# Shaping a Minibinder Against a Deazaflavin-Dependent Oxidoreductase

A histidine interrupts the greasy face of a helix near the N-terminus of our target, a nitroreductase family deazaflavin-dependent oxidoreductase from Myxococcia. Arginines and loops lie nearby. All structures and binding effects described here are computed, not measured.

Target sequence: MPNIRWLLALITRLHRFVYLKTGGRLGHRLGGQPMLLLHTVGRKSGQPRITPLLYVPDGDRWLVVASNAGDARPPAWWLNLREAGQGAIQVGRERHEVDARAADEAERPALWAKACAQYPNYATYEQRTERPIPVVVLTRRSA

Starting binder, 73 residues: KKKKKKKKSAAELMREFDEENGYDPEEYESNPGSNPPYAGLSEEEAIDLALDFARVDPELREFVIEELAKAAQ

Here is the predicted structure of the unmutated complex.
Amino acid sequence: MPNIRWLLALITRLHRFVYLKTGGRLGHRLGGQPMLLLHTVGRKSGQPRITPLLYVPDGDRWLVVASNAGDARPPAWWLNLREAGQGAIQVGRERHEVDARAADEAERPALWAKACAQYPNYATYEQRTERPIPVVVLTRRSA
Amino acid sequence: KKKKKKKKSAAELMREFDEENGYDPEEYESNPGSNPPYAGLSEEEAIDLALDFARVDPELREFVIEELAKAAQ
Repeated sequence: MPNIRWLLALITRLHRFVYLKTGGRLGHRLGGQPMLLLHTVGRKSGQPRITPLLYVPDGDRWLVVASNAGDARPPAWWLNLREAGQGAIQVGRERHEVDARAADEAERPALWAKACAQYPNYATYEQRTERPIPVVVLTRRSA
Repeated sequence: KKKKKKKKSAAELMREFDEENGYDPEEYESNPGSNPPYAGLSEEEAIDLALDFARVDPELREFVIEELAKAAQ
């Protein structure tokens, strides 16, 4: 199993490609979970970044969890998104400009519970790290 | 579509896509496959998923098959 990491990187690249090229017809669901593409700008490089992420619907908002599968370091997409305070997402065929923030202490417990109800493995990831795992709230930007 | 305009190799197609959409070694070093639901895949499941994604484009499928064959060497 030593080369699984390489294969997972290949899958990520393929997922981005397929999602974009089919306009979200393929790749918007995976393993029964809804997926979006998060568009950010690398905070150091200035380069565009596209990351496929599981999302949790929350009314007219989207939740994405910066778990990094329980790694001690936050995922790069969250650092980029936090720096900018905004980004864009593609959800199926729809594209939205969004504001982004971490859930505050008052709301996080409910949002975390909602995320774990949809994808129970988040609770496992929480056990792997002492880092608090952000629940990131994406809100559509209106004019 | 765009893939039919030129006889690009599968490797060239993926390289161009990565260049257009930004490739960040830090992202791949710390995050490859860490997004649900990839994180729990077995090797067999991951291969199946890669081949399934590649069905959209015969040249992309060839690229994936070639990469898998190299890894099996």

Each round mutates the baseline, the best binder so far, and is compared with it. Mutated residues always belong to the binder.

## Round 1: E29→T/N31→Y/F53→V

In helix 2, E29 grazes target R5 and N31 hydrogen-bonds to target N68. F53, in helix 3, lies against target I11, L14, H15 and V18.

The variant is a far poorer predicted binder and is discarded. It has no reliably modelled placement, so its contacts cannot be read. Shrinking the well-connected phenylalanine is one plausible cause.

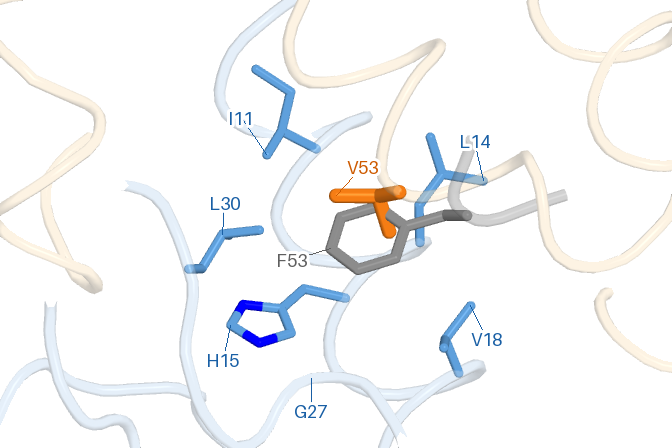
F53→V beside target I11, L14, H15 and V18, with the old side chain gray, the new one orange and target residues blue. Only one of the repeated predictions is pictured each time, with dashes for its possible hydrogen bonds; the text counts only contacts that most of the models share.

## Round 2: V56→L/L68→W

V56, in helix 3, touches target V18, and L68, in helix 4, touches target W6.

Enlarging both is expected to reduce affinity, so the baseline stays. L56 now meets target L26 and W68 meets target P2, while binder L60 loses target L14. The added bulk seems to displace existing contacts.

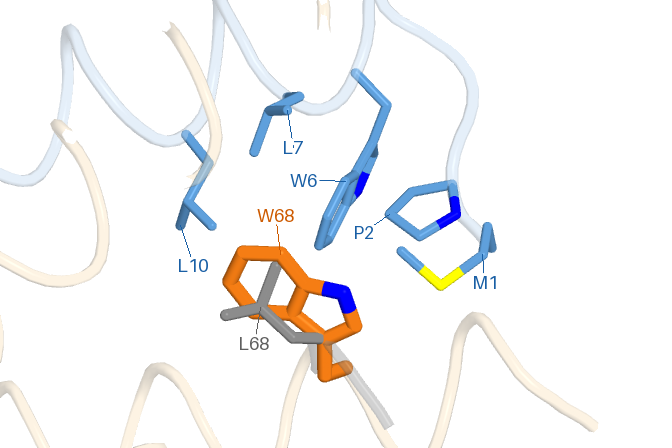
L68→W near target P2, W6 and L7.

## Round 3: E29→M/S30→R

These helix 2 neighbors only brush the target, E29 at R5 and S30 at N68.

The pair is predicted to be advantageous and enters the baseline. M29 rests against target W6, and its backbone hydrogen-bonds to target R5. The R30 backbone bonds to target R5 and R73. Methionine suits an aromatic surface, and the new backbone bonds suggest that this segment seats more closely.

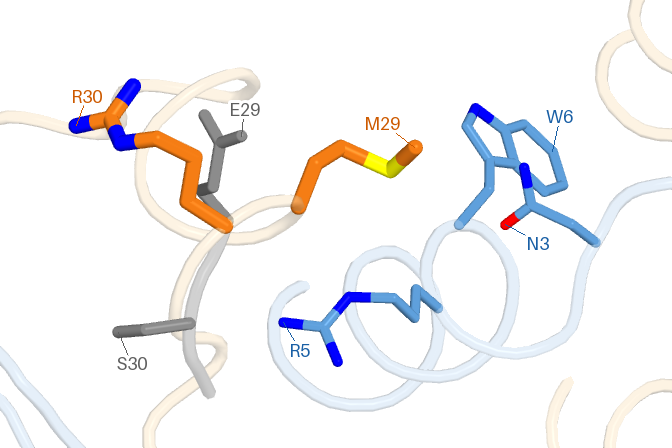
E29→M/S30→R near target N3, R5 and W6.

## Round 4: E27→R/L49→Y

E27, in helix 2, forms a salt bridge with target R49. L49, in helix 3, contacts target I11 and L30.

The result is inferior by the score and is dropped. R27 puts positive charge beside target R49, probably turning attraction into repulsion. Y49 hydrogen-bonds to the backbone of target G31 but gives up I11, which may also cost something.

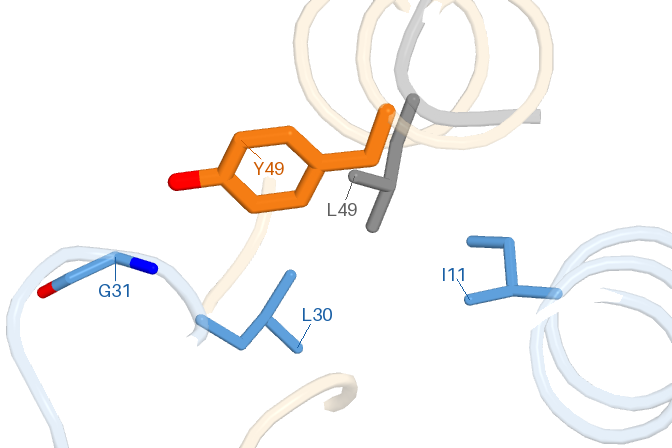
L49→Y with target I11, L30 and G31.

## Round 5: N21→D/E27→L

N21, in helix 1, touches target I50, while E27 pairs with target R49.

These mutations are predicted to be damaging, and neither is kept. D21 gains a salt bridge to target R16 and a hydrogen bond to the I50 backbone. L27 touches target A76 but cannot bond with R49, and binder R30 now sits near the like-charged target R73. These liabilities may outweigh the new bridge.

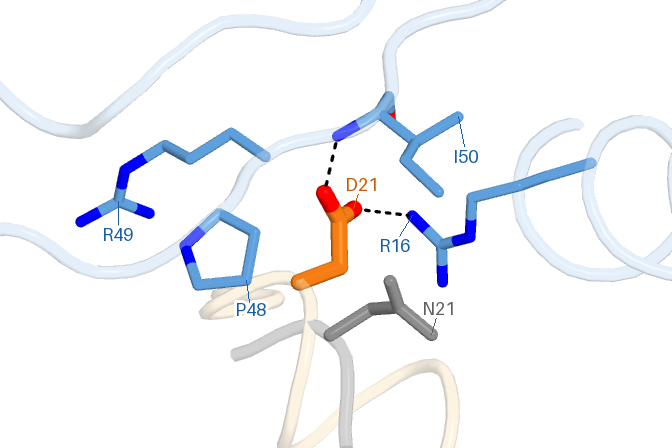
N21→D with target R16, R49 and I50.

## Round 6: P37→L/D57→Y

P37, in the central loop, contacts target L30, M35 and L54. D57, in the loop after helix 3, scarcely reaches target K21.

This variant is a better predicted binder and becomes the baseline. L37 keeps target L30 and M35 and trades L54 for Y119. Y57 spreads across target F17, V18, K21 and T22, and binder F63 gains target L10 and L14. Broader coverage of nonpolar surface is a likely reason, though the mutations' separate shares are unknown.

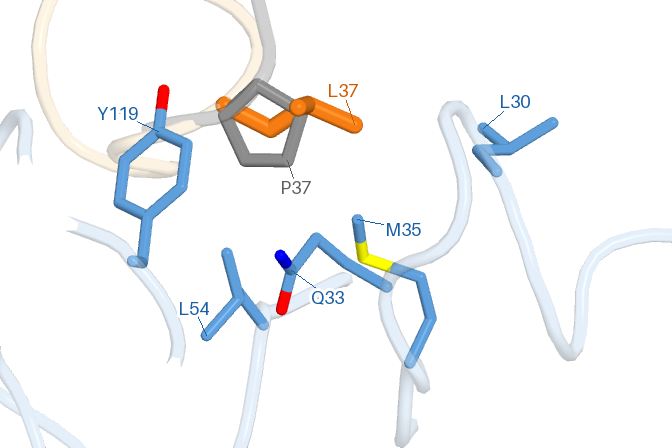
P37→L among target L30, M35, L54 and Y119.

## Round 7: L37→N/A46→V/F63→Y

All three occupy nonpolar surroundings: L37 by target L30, M35 and Y119, A46 in helix 3 by target L7, and F63 in helix 4 by target L10 and L14.

Together they are expected to reduce affinity and are set aside. N37 hydrogen-bonds to the backbone of target L54 but leaves L30. V46 adds target I11, and Y63 bonds to target R13. Polar groups must shed water to enter an interface, and the new bonds may not repay that cost.

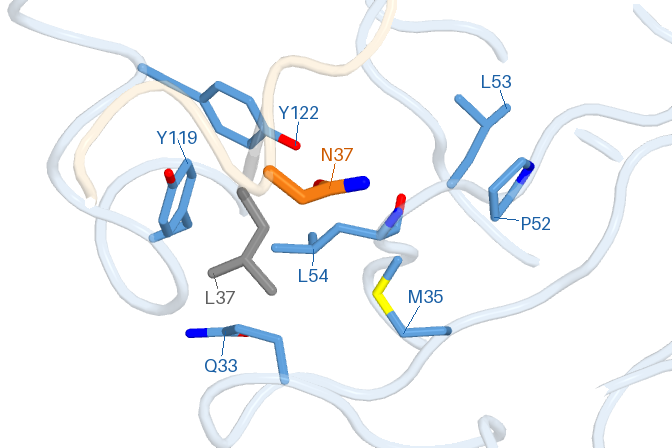
L37→N near target M35, L54 and Y119.

## Round 8: E27→Q/N31→D

E27 bridges to target R49 and touches A76. N31 now only skirts target N68 and the P74 to A76 stretch.

The pair is predicted to be tolerated, with no clear gain, so the baseline stands. Q27 retains target R49 through a hydrogen bond. D31 forms a salt bridge with target R73 and bonds to N68 and the A76 backbone. The exchanged salt bridges may offset each other, or neither may matter much.

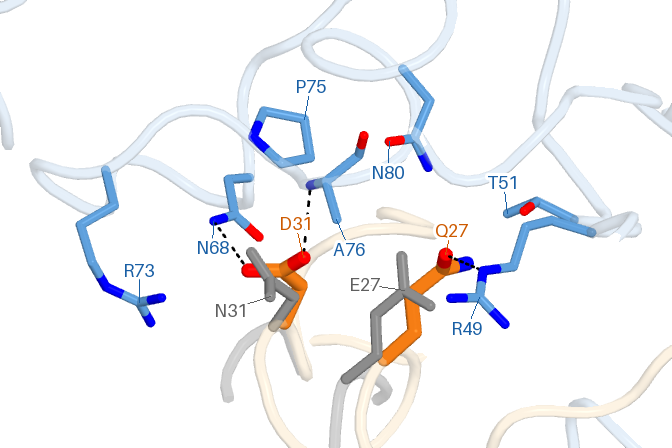
E27→Q/N31→D with target R49, N68, R73 and A76.

## Round 9: N31→D/R61→E

N31 sits loosely by target N68 and P75. R61, in helix 4, has no lasting target contact.

The variant is inferior by the score and is not adopted. D31 again bonds to target N68 and the A76 backbone, now without the R73 bridge, and E61 stays off the interface. Binder S34 loses its backbone bond to target W77, and binder L37 loses target M35. The charge reversal may act indirectly, but the contacts do not establish a cause.

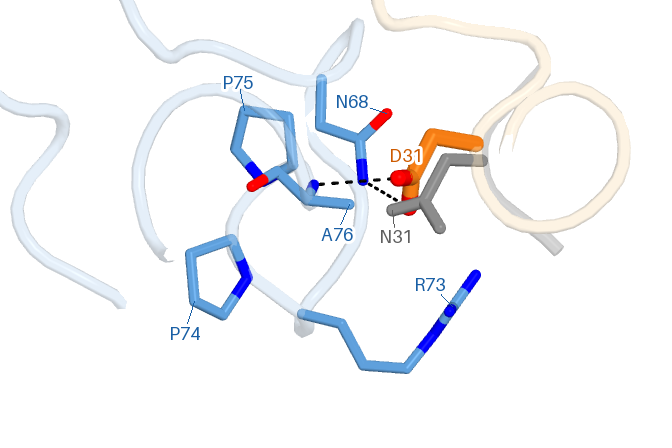
N31→D near target N68, R73, P75 and A76.

## Round 10: S34→A/L37→M

In the central loop, the S34 backbone hydrogen-bonds to target W77, and L37 contacts target L30, M35 and Y119.

Predicted affinity is essentially unchanged, and the baseline remains. The A34 backbone bonds to target W77 and N68, which requires no hydroxyl. M37 keeps target M35 and Y119 and reaches Q33 and L54 instead of L30. One flexible hydrophobic side chain apparently substitutes for another.

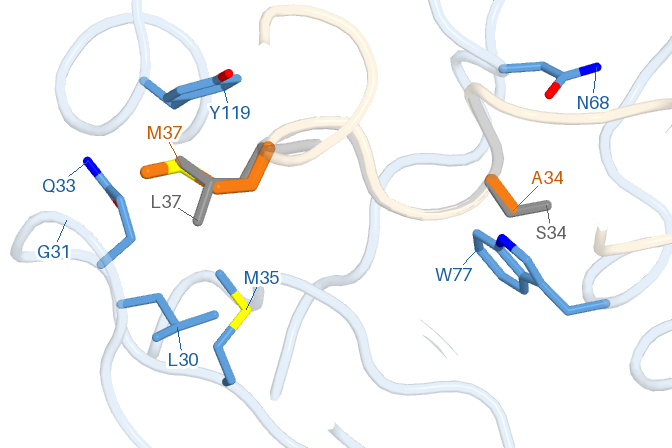
S34→A/L37→M with target M35, N68, W77 and Y119.

## Round 11: Y38→H/S42→M

Loop residue Y38 lies against target I11, H15 and L30 and hydrogen-bonds to H15. S42, further along, hardly meets target I4.

The variant is level by the score and is not carried forward. H38 loses target L30 but preserves I11 and the H15 bond, so a smaller polar ring seems adequate. M42 remains peripheral.

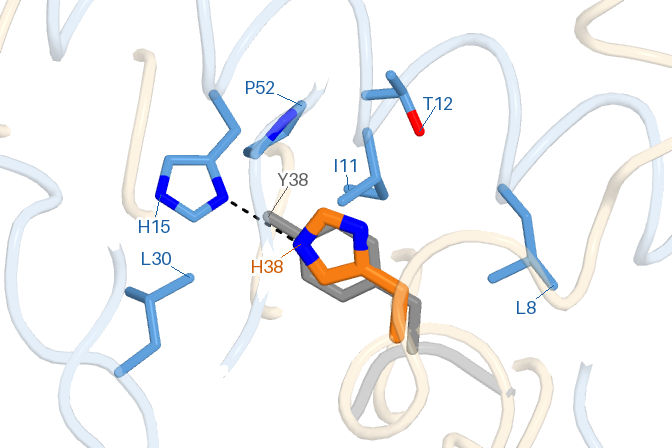
Y38→H beside target I11, H15 and L30.

## Round 12: N21→E/N35→F

N21 touches target I50. N35, in the central loop, hydrogen-bonds to the backbone of target P52 and contacts L53.

The changes are predicted to be damaging and are rejected. E21 adds target L20, while F35 turns toward target L8, A9 and T12. Neighboring binder P36 loses target L54, Y122 and its backbone bond to Y119. The asparagine may be what holds this loop in position.

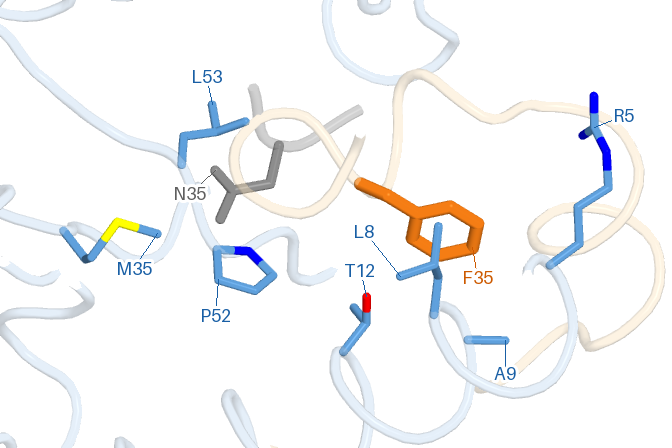
N35→F with target L8, A9, T12 and P52.

## Round 13: P32→V/F53→M

P32, just after helix 2, touches target R5. F53 covers target L14, H15 and V18.

This pair is expected to reduce affinity sharply, so the baseline holds. V32 adds target L8 and A9, and M53 gains target I11 and L30 but loses V18. These contacts hardly explain so large a drop. Still, round 1 also removes F53 and also falls far in the predictions, suggesting that its broad, rigid ring matters.

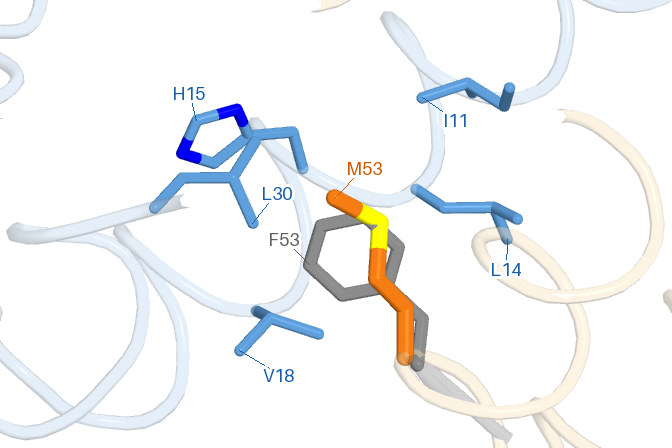
F53→M among target I11, L14, H15 and V18.

## Round 14: S9→T/N31→D/P32→A

S9, ahead of helix 1, makes no steady contact. N31 hovers near target P75 and A76, and P32 touches target R5.

The combination is superior by the score and becomes the baseline. T9 stays clear of the target, and A32 keeps target R5. D31 now hydrogen-bonds to the backbone of target A76 and W77, and binder E27 gains a bond to target N80. Because N31→D brings no predicted gain in rounds 8 and 9, context seems important: replacing the adjacent proline may let the aspartate settle.

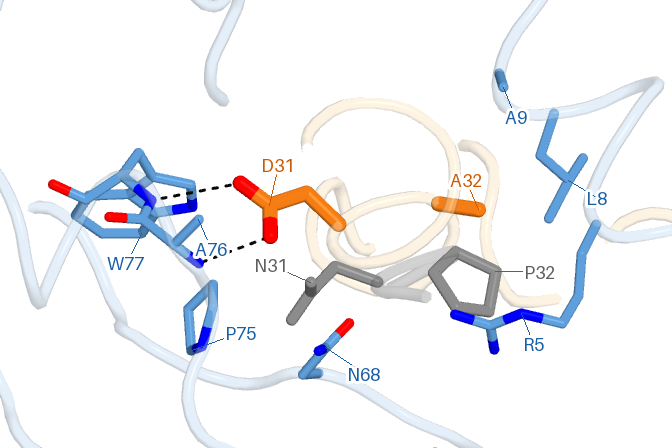
N31→D/P32→A with target R5, P75, A76 and W77.

## Round 15: L13→I/E43→P

L13, in helix 1, has no persistent target partner. E43, early in helix 3, contacts target L7.

The result is a poorer predicted binder and is discarded. I13 remains off the interface, and P43 shifts to target I4. Binder E27 loses target N80, and binder Y57 loses target V18. Branched isoleucine might disturb the binder's own helix packing, but the cause is uncertain.

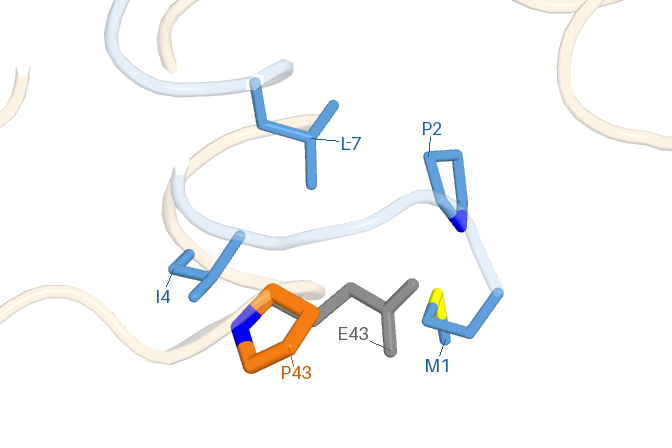
E43→P near target I4 and L7.

## Round 16: E27→Q/E43→P

E27 engages target R49, A76 and N80, while E43 touches target L7.

The mutations are predicted to be tolerated, without displacing the baseline. Q27 hydrogen-bonds to target R49 and N80, suggesting that polar bonding matters more here than negative charge. P43 again moves to target I4. Its acceptance here points tentatively to L13→I as the trouble in round 15.

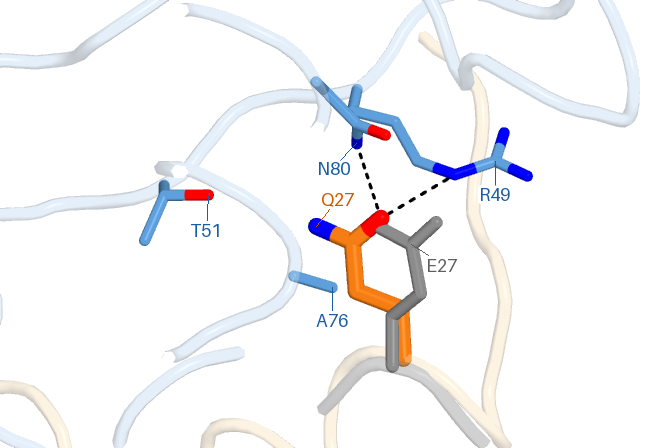
E27→Q with target R49, A76 and N80.

## Round 17: Y23→Q/G33→L

Y23, in the loop after helix 1, lies against target R13 and R16. The backbone of G33, in the central loop, hydrogen-bonds to target N68 and A69.

The variant is inferior by the score, and the baseline is retained. Q23 keeps only a glancing contact with target R16. L33 touches target L8 and N68 but loses the backbone bonds. Aromatic rings suit arginine, and glycine permits close backbone approach, so either loss could contribute.

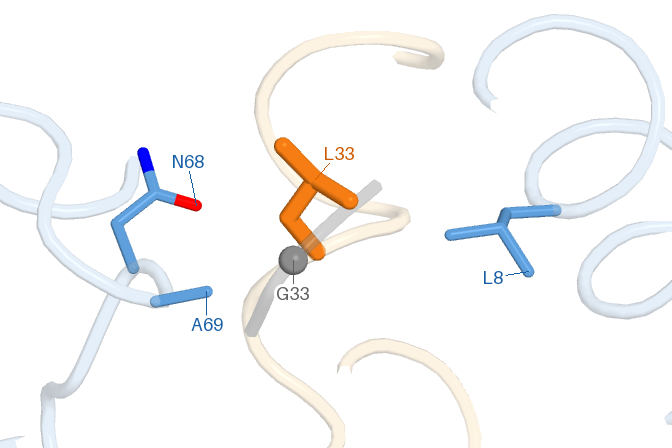
G33→L near target L8, N68 and A69.

## What this target wants

The best design comes from round 14 and carries S9→T/E29→M/S30→R/N31→D/P32→A/P37→L/D57→Y. It is a far better predicted binder than the start, with a confidently modelled interface.

Final sequence: KKKKKKKKTAAELMREFDEENGYDPEEYMRDAGSNPLYAGLSEEEAIDLALDFARVYPELREFVIEELAKAAQ

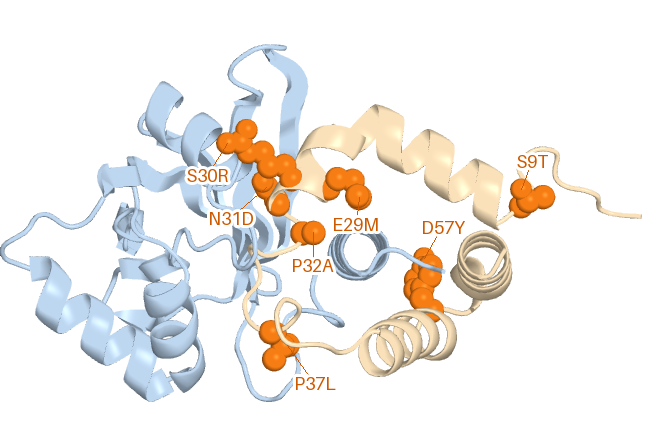
The whole final complex, with the target pale blue, the binder pale orange and side chains that differ from the start as orange spheres.

Along the target's N-terminal helix, the predictions favor broad nonpolar coverage: binder M29 at target W6, F53 over target L14, H15 and V18, and Y57 over target F17 to T22. Binder position 38 accepts tyrosine or histidine, each bonding to target H15. Position 37 favors leucine or methionine against target M35 and Y119.

Around the target's R49 and its N68 to N80 region, they favor precise hydrogen bonding: glutamate or glutamine at binder position 27, R30 alongside M29, D31 in company with A32, and the retained G33 and N35.

The predictions argue against replacing binder F53, losing the Y23 ring, putting arginine or leucine at 27, acids at 21 or asparagine at 37, and adding bulk at 33, 35, 49, 56 or 68. Each warning is provisional, since these mutations are all tested in combinations.